# Editing a nanobody against acylphosphatase

The target is an acylphosphatase from Bacillota.

Target sequence: MKRYYILFEGRVQQVGFRSFVAMIAIRHQLTGTVQNLDNGMVACYLQGKQENINHTLDIILKGNQFIHVTNYRLKEVPFQKQEHKFVILY

Starting nanobody: QVQLQESGGGLVQPGGSLRLSCAASGSISSLLSVGWYRQPPGKQREWVATIFRTGSIRYADSVKGRFAISRDNAKNTVYLQMNDLKPEDTAVYYCNAQSWSSESWGQGTQVTVSS

The two are predicted to dock like this:
């Protein structure tokens, strides 16, 4: 079980990106959060099995016809034992 | 944590070309991404280009069509081919590697485009 903080750049705000991330994360048994930042980036926590995080991130990078990730950077962070959901933060 | 060494910077006239190299101390095929950033004089560091482990490539709008990122996994090296260079491309160029466990930066290589 691993937890990552991820910053997404690109066409990721006002294009349904947070809902897209939440749907994929839940489908892959992940917990965490996703939130728009004031600088146009999207911040995301993903927590779960490493292989499921790998698949989730690859799908997010593919995007869709509206969502286009140009870059992301990530950092491993401490596991959060009390986290049991994936939540969109507004 | 992989270590990174940039090379290939220098002084070039407008319209000229340079190829930057980023040599890694270990396998680059297991990295999530390798990218290039640059810091122009007196400005904040800005993203230039990234190649992901999936093979997907992304460029900043300011360099599209002029710069090409590539990698050679056998040599553990990522390249940035810079063509049609302009004075605004003058910066220290940094290589960045992202793994699941760490982020690594090189020391930078100076590119100066001046007439």
């Amino acid at each position: 079980m691993k937890r990552y903080y991820i910053l997404f750049e690109g066409r990721v705000q006002q294009v349904g990106f947070r809902s897209f991330v939440a749907m994929i994360a839940i489908r892959h048994q992940l917990t965490g959060t996703v939130q728009n930042l004031d600088n146009g980036m999207v911040a995301c926590y993903l927590q779960g099995k490493q292989e499921n995080i790998n698949h989730t991130l690859d799908i997010i990078l593919k995007g869709n016809q509206f969502i286009h990730v140009t870059n992301y950077r990530l950092k491993e962070v401490p596991f959060q034992k009390q986290e049991h959901k994936f939540v969109i933060l507004y | 944590q992989v270590q990174l060494q940039e090379s290939g910077g220098g002084l070039v006239q407008p319209g000229g070309s340079l190829r930057l190299s980023c040599a890694a101390s270990g396998s680059i095929s297991s990295l999530l991404s390798v990218g290039w950033y640059r810091q122009p004089p007196g400005k904040q560091r800005e993203w230039v280009a990234t190649i992901f482990r999936t093979g997907s490539i992304r460029y900043a709008d300011s360099v599209k069509g002029r710069f090409a990122i590539s990698r050679d996994n056998a040599k553990n090296t990522v390249y940035l081919q810079m063509n049609d260079l302009k004075p605004e491309d003058t910066a220290v160029y940094y290589c960045n590697a992202q793994s699941w466990s760490s982020e690594s930066w090189g020391q930078g290589t100076q590119v100066t485009v001046s007439s």

All structures here are computed, so every effect on binding is a prediction rather than a measurement.

## W100L

The binder's W100 (numbered sequentially along the chain), in the CDR3 loop, lies against the target's Y4, I53, N54, L57 and L74. This edit trades its broad double ring for leucine.

The variant is a better predicted binder and becomes the parent, the design on which further edits are made. L100 keeps the target's Y4, N54 and L74, gives up I53 and L57, and adds Q50. Elsewhere, the binder's S33 now touches and hydrogen-bonds to target Y72, and the binder's R53 bonds to target N54. The smaller hydrophobic side chain may let the other loops settle closer.

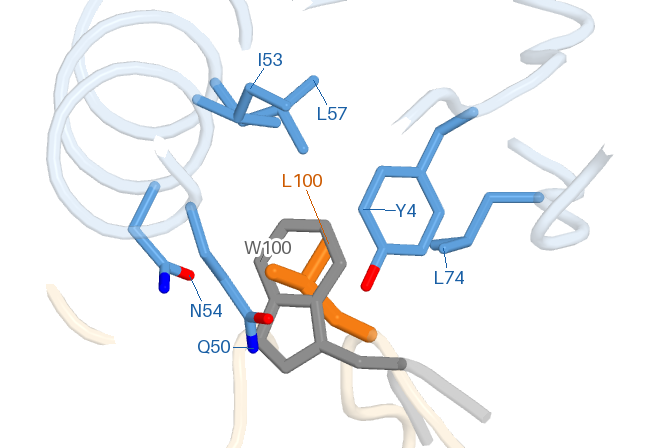
W100L among target Y4, Q50, I53, N54, L57 and L74, with the old side chain in gray, the new one in orange and target residues in blue. Dashes in these pictures mark polar contacts in a single prediction; the text counts only contacts that most of the models share.

## S33E

In CDR1, the binder's S33 rests against target Y72 and forms a hydrogen bond with it. Glutamate makes this side chain longer and negatively charged.

The predicted effect is strongly negative, and the parent keeps serine. The variant cannot be placed reliably on the target, so its contacts are unknown. A spot that suits a small hydroxyl may have too little room for a carboxylate, which is also costly to pull out of water.

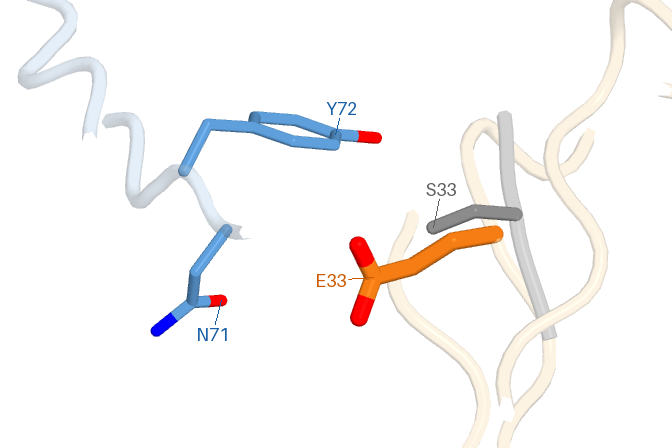
S33E beside target N71 and Y72.

## F52Y

The ring of the binder's F52, in CDR2, sits against target L61 and Y72. Tyrosine keeps that ring and adds a hydroxyl at its tip.

The result is a large predicted loss, so the edit is dropped. No dependable bound arrangement emerges. One plausible reason is that the hydroxyl meets a largely nonpolar patch, where it would shed water without finding a hydrogen-bond partner in return.

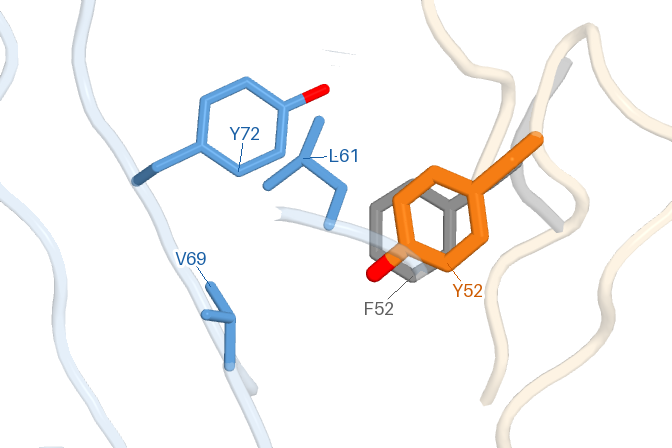
F52Y with target L61, V69 and Y72.

## F52H

Histidine now replaces the binder's F52, offering target L61 and Y72 a smaller ring that contains two nitrogens.

This variant is far inferior by the score, and F52 stays. Its position on the target is uncertain. Histidine is smaller than phenylalanine and tyrosine is larger, but both add polarity, which suggests that this patch prefers plain hydrocarbon.

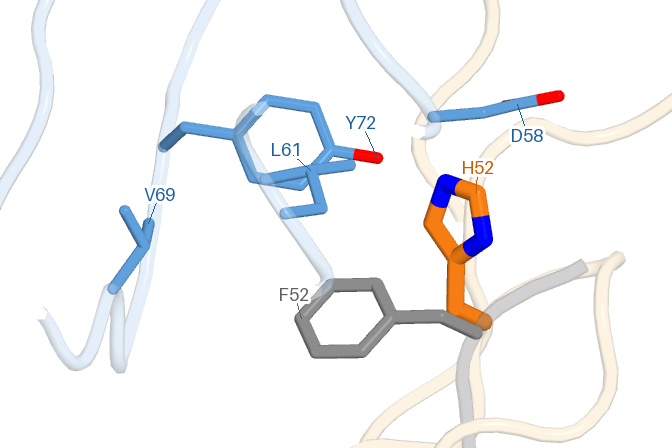
F52H near target D58, L61, V69 and Y72.

## L100H

The parent's L100 touches Y4, Q50, N54 and L74 on the target. The edit exchanges its branched aliphatic side chain for histidine's flat, polar ring.

The change is predicted to diminish binding sharply and is not kept. The modeled complex is too uncertain to yield contacts. Although target Q50 and N54 are polar, histidine probably covers the nonpolar surfaces of target Y4 and L74 less well than leucine does.

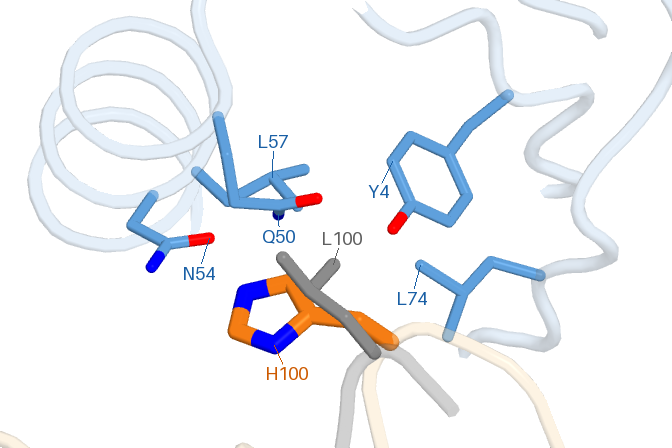
L100H among target Y4, Q50, N54, L57 and L74.

## L100V

Valine takes the place of the binder's L100, next to target Y4, Q50, N54 and L74. It is also hydrophobic, but has one carbon fewer and branches closer to the backbone.

The variant is a much poorer predicted binder, so leucine remains. There is no trustworthy fit to inspect. Hydrophobic character alone appears insufficient, and valine may simply be too short to span the surface that leucine reaches.

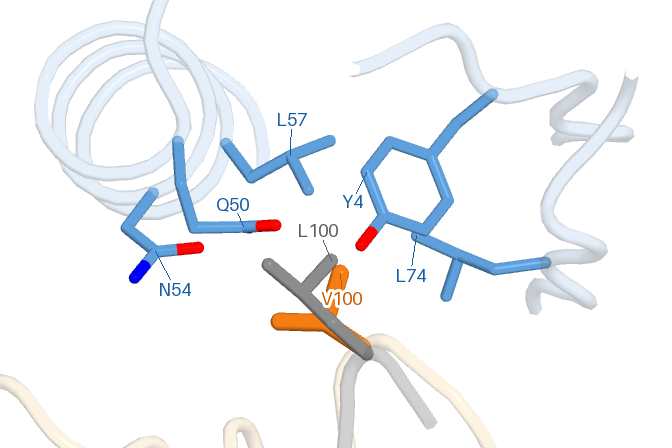
L100V facing target Y4, Q50, N54, L57 and L74.

## L100Y

Where the binder's L100 meets target Y4, Q50, N54 and L74, tyrosine introduces an aromatic ring with a hydroxyl.

The predicted loss is large, and the parent is unchanged. Y100 contacts the target's Y4, N54, L57 and L74, and even hydrogen-bonds to N54. However, the binder's S33 loses its hold on target Y72, and the binder's R53 loses its bond to target N54. These are the contacts that appeared when tryptophan gave way to leucine, so a bulky ring here may hold the other loops away. A new local bond has to be weighed against changes across the whole interface.

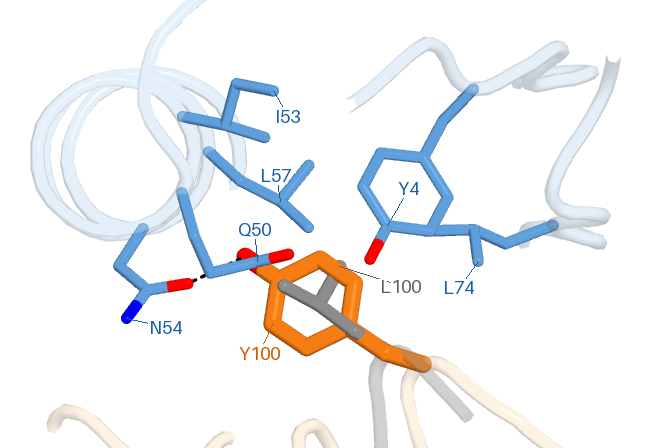
L100Y with target Y4, Q50, I53, N54, L57 and L74.

## R53K

The binder's R53, in CDR2, forms a salt bridge with target D58 and a hydrogen bond with target N54. Lysine preserves the positive charge but carries it on a single amine.

The predicted effect is strongly negative, and arginine is retained. The variant finds no convincing placement. Arginine's longer reach and forked guanidinium group may be what allows it to engage two residues a helical turn apart.

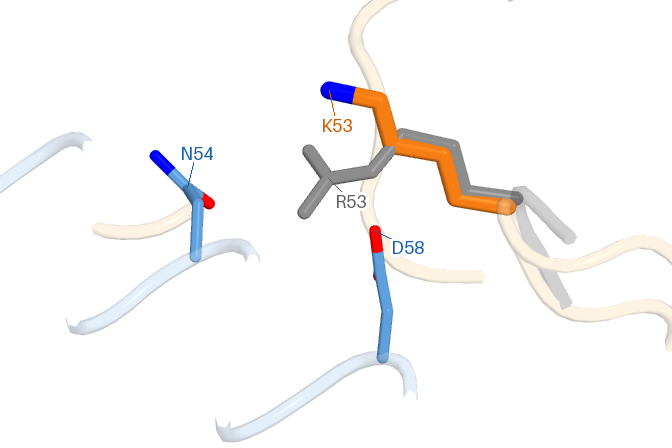
R53K near target N54 and D58, with the variant overlaid on the parent's pose.

## Q98K

In the parent, Q98 of CDR3 lies against target Y72 and L74. The edit replaces its neutral amide with lysine's flexible, positively charged side chain.

This is a predicted gain, and the variant becomes the parent, carrying W100L and Q98K. K98 still touches target Y72 but no longer touches L74, and it shows no new hydrogen bond or salt bridge. The contacts do not explain the improvement.

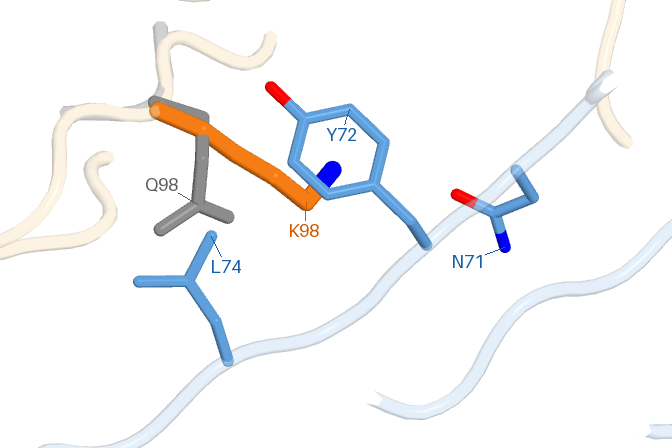
Q98K beside target N71, Y72 and L74.

## S101E

The binder's S101, also in CDR3, makes no consistent contact with the target. Glutamate gives the position more reach and a negative charge.

The edit is predicted to boost binding and joins W100L and Q98K in the parent. E101 forms a hydrogen bond with target Q50, a helix residue that the binder's L100 also touches. The longer side chain probably bridges a gap that serine cannot, letting its carboxylate accept a bond from the glutamine amide.

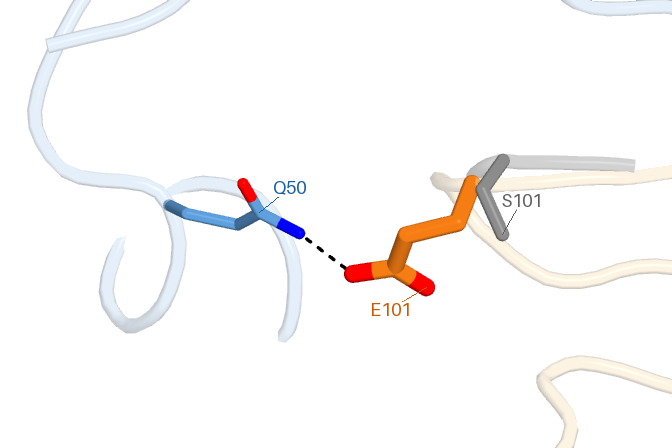
S101E and target Q50.

## K98D

The parent's K98 leans on target Y72. Aspartate shortens the side chain and reverses its charge.

By the score, the variant is far inferior, so K98 stays. How it would sit on the target is unresolved. Both glutamine and lysine have more hydrocarbon to lay against the target's Y72, whereas aspartate may put a charge where that packing belongs. This edit cannot separate the effects of length and charge.

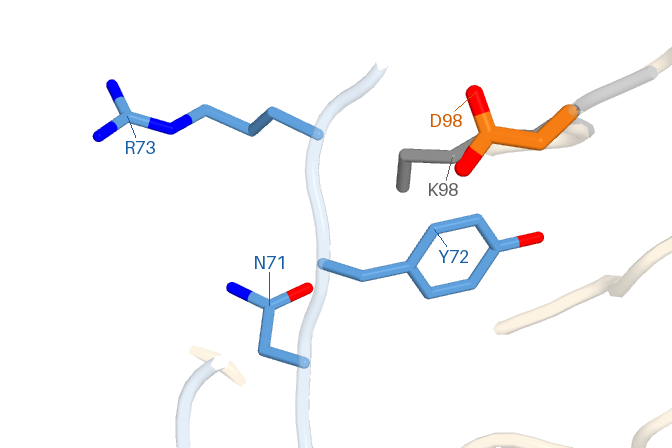
K98D near target N71, Y72 and R73, with the variant superimposed on the parent's pose.

## S99G

The binder's S99, in CDR3, only grazes target L74. Glycine removes the side chain and gives the backbone more freedom.

A large predicted loss follows, and serine is kept. G99 still grazes target L74, but the surroundings shift. The binder's L32 moves from target L57 to L74, its R53 loses target N54, and its L100 loses target Q50. The binder's K98 gains a hydrogen bond to target N71, while its E101 comes close to the like-charged target E76. Serine may therefore help by holding the loop in shape, despite having so little contact of its own.

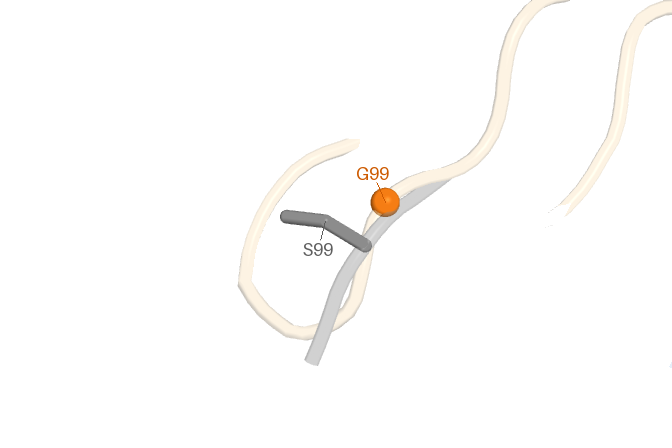
S99G, with no target residue near enough to be drawn.

## E101R

The parent's E101 hydrogen-bonds to target Q50. Arginine puts a longer, positively charged side chain in its place.

This variant is a much poorer predicted binder and is set aside. R101 has no lasting partner on the target. The binder's K98 gains a bond to target N71, but the binder's L32, R53 and L100 lose their respective contacts with target L57, N54 and Q50. All three partners are helix residues, so glutamate may help seat the nanobody along that helix.

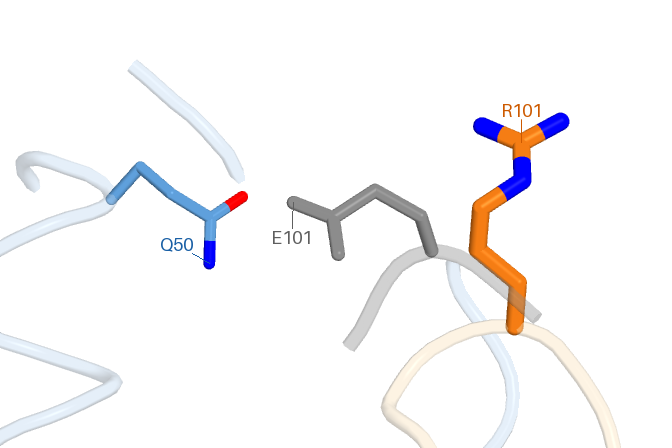
E101R next to target Q50.

## F52I

The binder's F52 contacts target L61 and Y72. Isoleucine removes the aromatic ring while keeping the position nonpolar.

The predicted effect is about neutral, and the parent keeps F52. I52 touches target L61 and K62. New hydrogen bonds link the binder's Y37 to the backbone of target T70, its R58 to target H68, and its K98 to target N71. In exchange, the binder's R53 and E101 lose their bonds to target N54 and Q50, and its L100 leaves target I53, which it touches in the current parent. These shifts seem to cancel. Alongside tyrosine and histidine, this result suggests that being nonpolar matters more here than being aromatic.

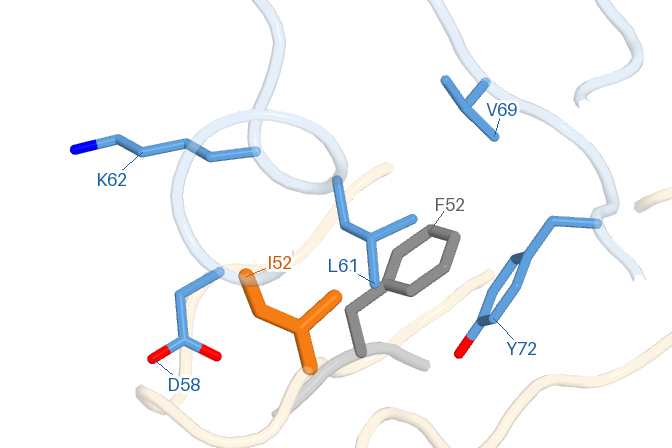
F52I among target D58, L61, K62, V69 and Y72.

## R53N

Asparagine replaces the binder's R53, which bonds to target N54 and pairs with target D58. The new side chain can form hydrogen bonds but is short and uncharged.

The edit is predicted to diminish binding greatly and is discarded. No reliable complex is modeled. An amide cannot make the salt bridge, and it probably falls short of the partners that arginine reaches.

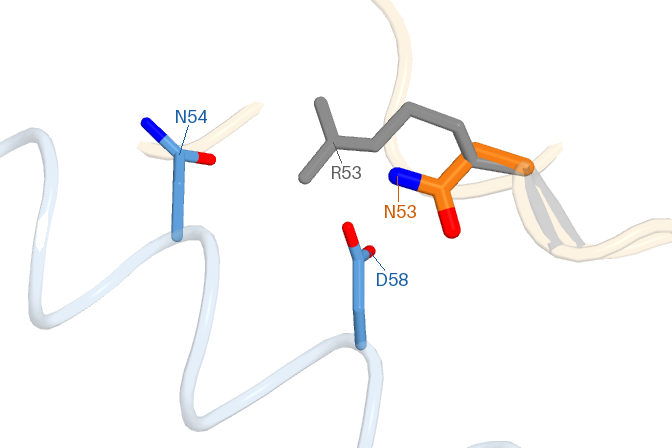
R53N by target N54 and D58, with the variant placed in the parent's pose.

## E101N

The binder's E101 reaches target Q50 with a hydrogen bond. Asparagine offers a neutral amide on a side chain one carbon shorter.

The predicted effect is negative, and the parent keeps glutamate. N101 hydrogen-bonds to target Y4 instead of Q50. Like serine and arginine, asparagine misses Q50, which suggests that this particular partner matters more than simply having a hydrogen bond.

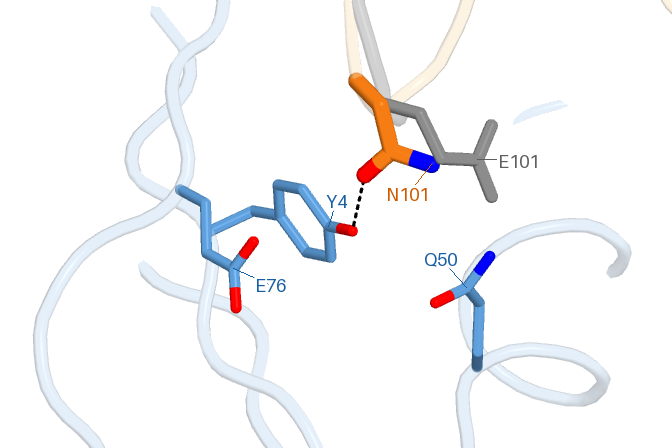
E101N with target Y4, Q50 and E76.

## R53A

Alanine trims the binder's R53 to a methyl group, removing the atoms that interact with target N54 and D58.

The predicted loss is large, and R53 stays. This variant lacks a well-defined position on the target. Taken together, lysine, asparagine and alanine suggest that the site needs arginine's combination of charge, length and several hydrogen-bond donors.

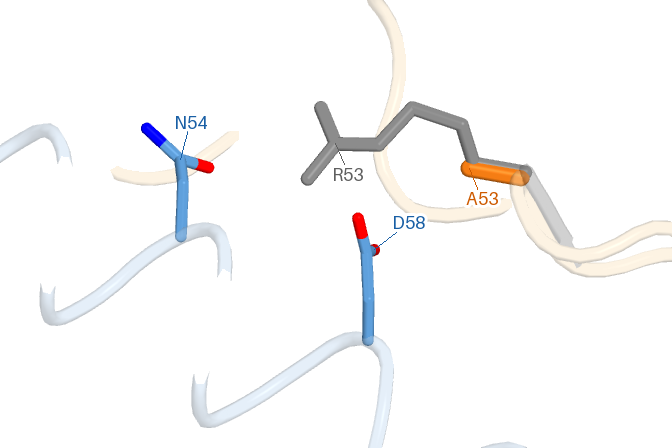
R53A with target N54 and D58, the variant overlaid on the parent's pose.

## S33G

The binder's S33 both touches target Y72 and hydrogen-bonds to it. Glycine leaves only backbone at this position.

The variant is far inferior by the score, so the parent stands. G33 makes a backbone hydrogen bond to target Y72, but the packing contact is gone. That loss, perhaps with a looser CDR1, may account for the result. Since glutamate also fares badly, serine seems well matched to the available space.

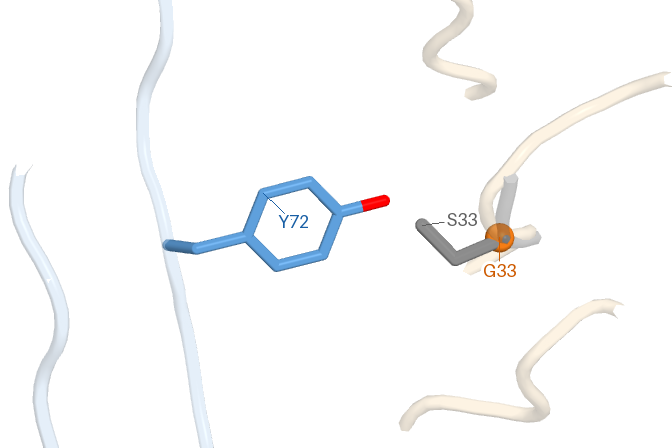
S33G beside target Y72.

## The design with Q98K, L100 and E101

The best design overall carries W100L, Q98K and S101E. It is a far better predicted binder than the starting nanobody, and its interface is modeled with confidence.

Final nanobody: QVQLQESGGGLVQPGGSLRLSCAASGSISSLLSVGWYRQPPGKQREWVATIFRTGSIRYADSVKGRFAISRDNAKNTVYLQMNDLKPEDTAVYYCNAKSLESESWGQGTQVTVSS

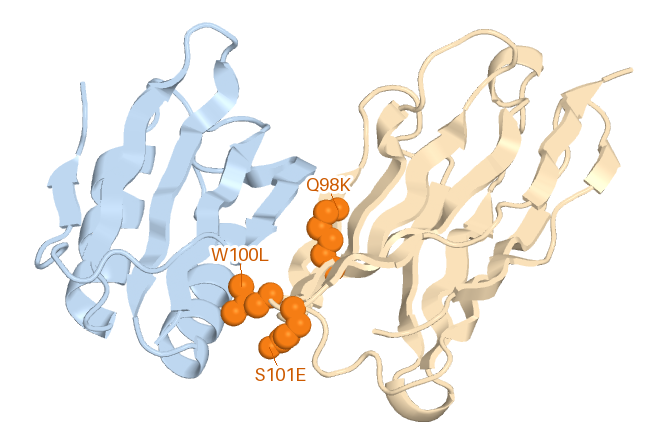
The whole final complex, with the target in pale blue, the binder in pale orange and the side chains that differ from the start as orange spheres.

## What this target wants from a binder

Along the target's helix, the predictions favor three binder side chains. Leucine at 100 covers target Q50, I53, N54 and L57, together with Y4 and L74 on the strands. Arginine at 53 engages target N54 and D58, and glutamate at 101 bonds to target Q50.

Around target Y72, they favor serine's small hydroxyl at binder position 33, lysine's long side chain at 98, and a nonpolar residue at 52, where phenylalanine and isoleucine do about equally well. The binder's L32, Y37, W47, T54 and R58 also make contacts, but their preferences are untested.

The predictions argue against polar rings at binder position 52, the tested rings or the shorter valine at 100, acidic residues at 33 or 98, and glycine at 33 or 99. They also disfavor arginine or asparagine at 101 and every replacement tried for R53, even lysine with its matching charge.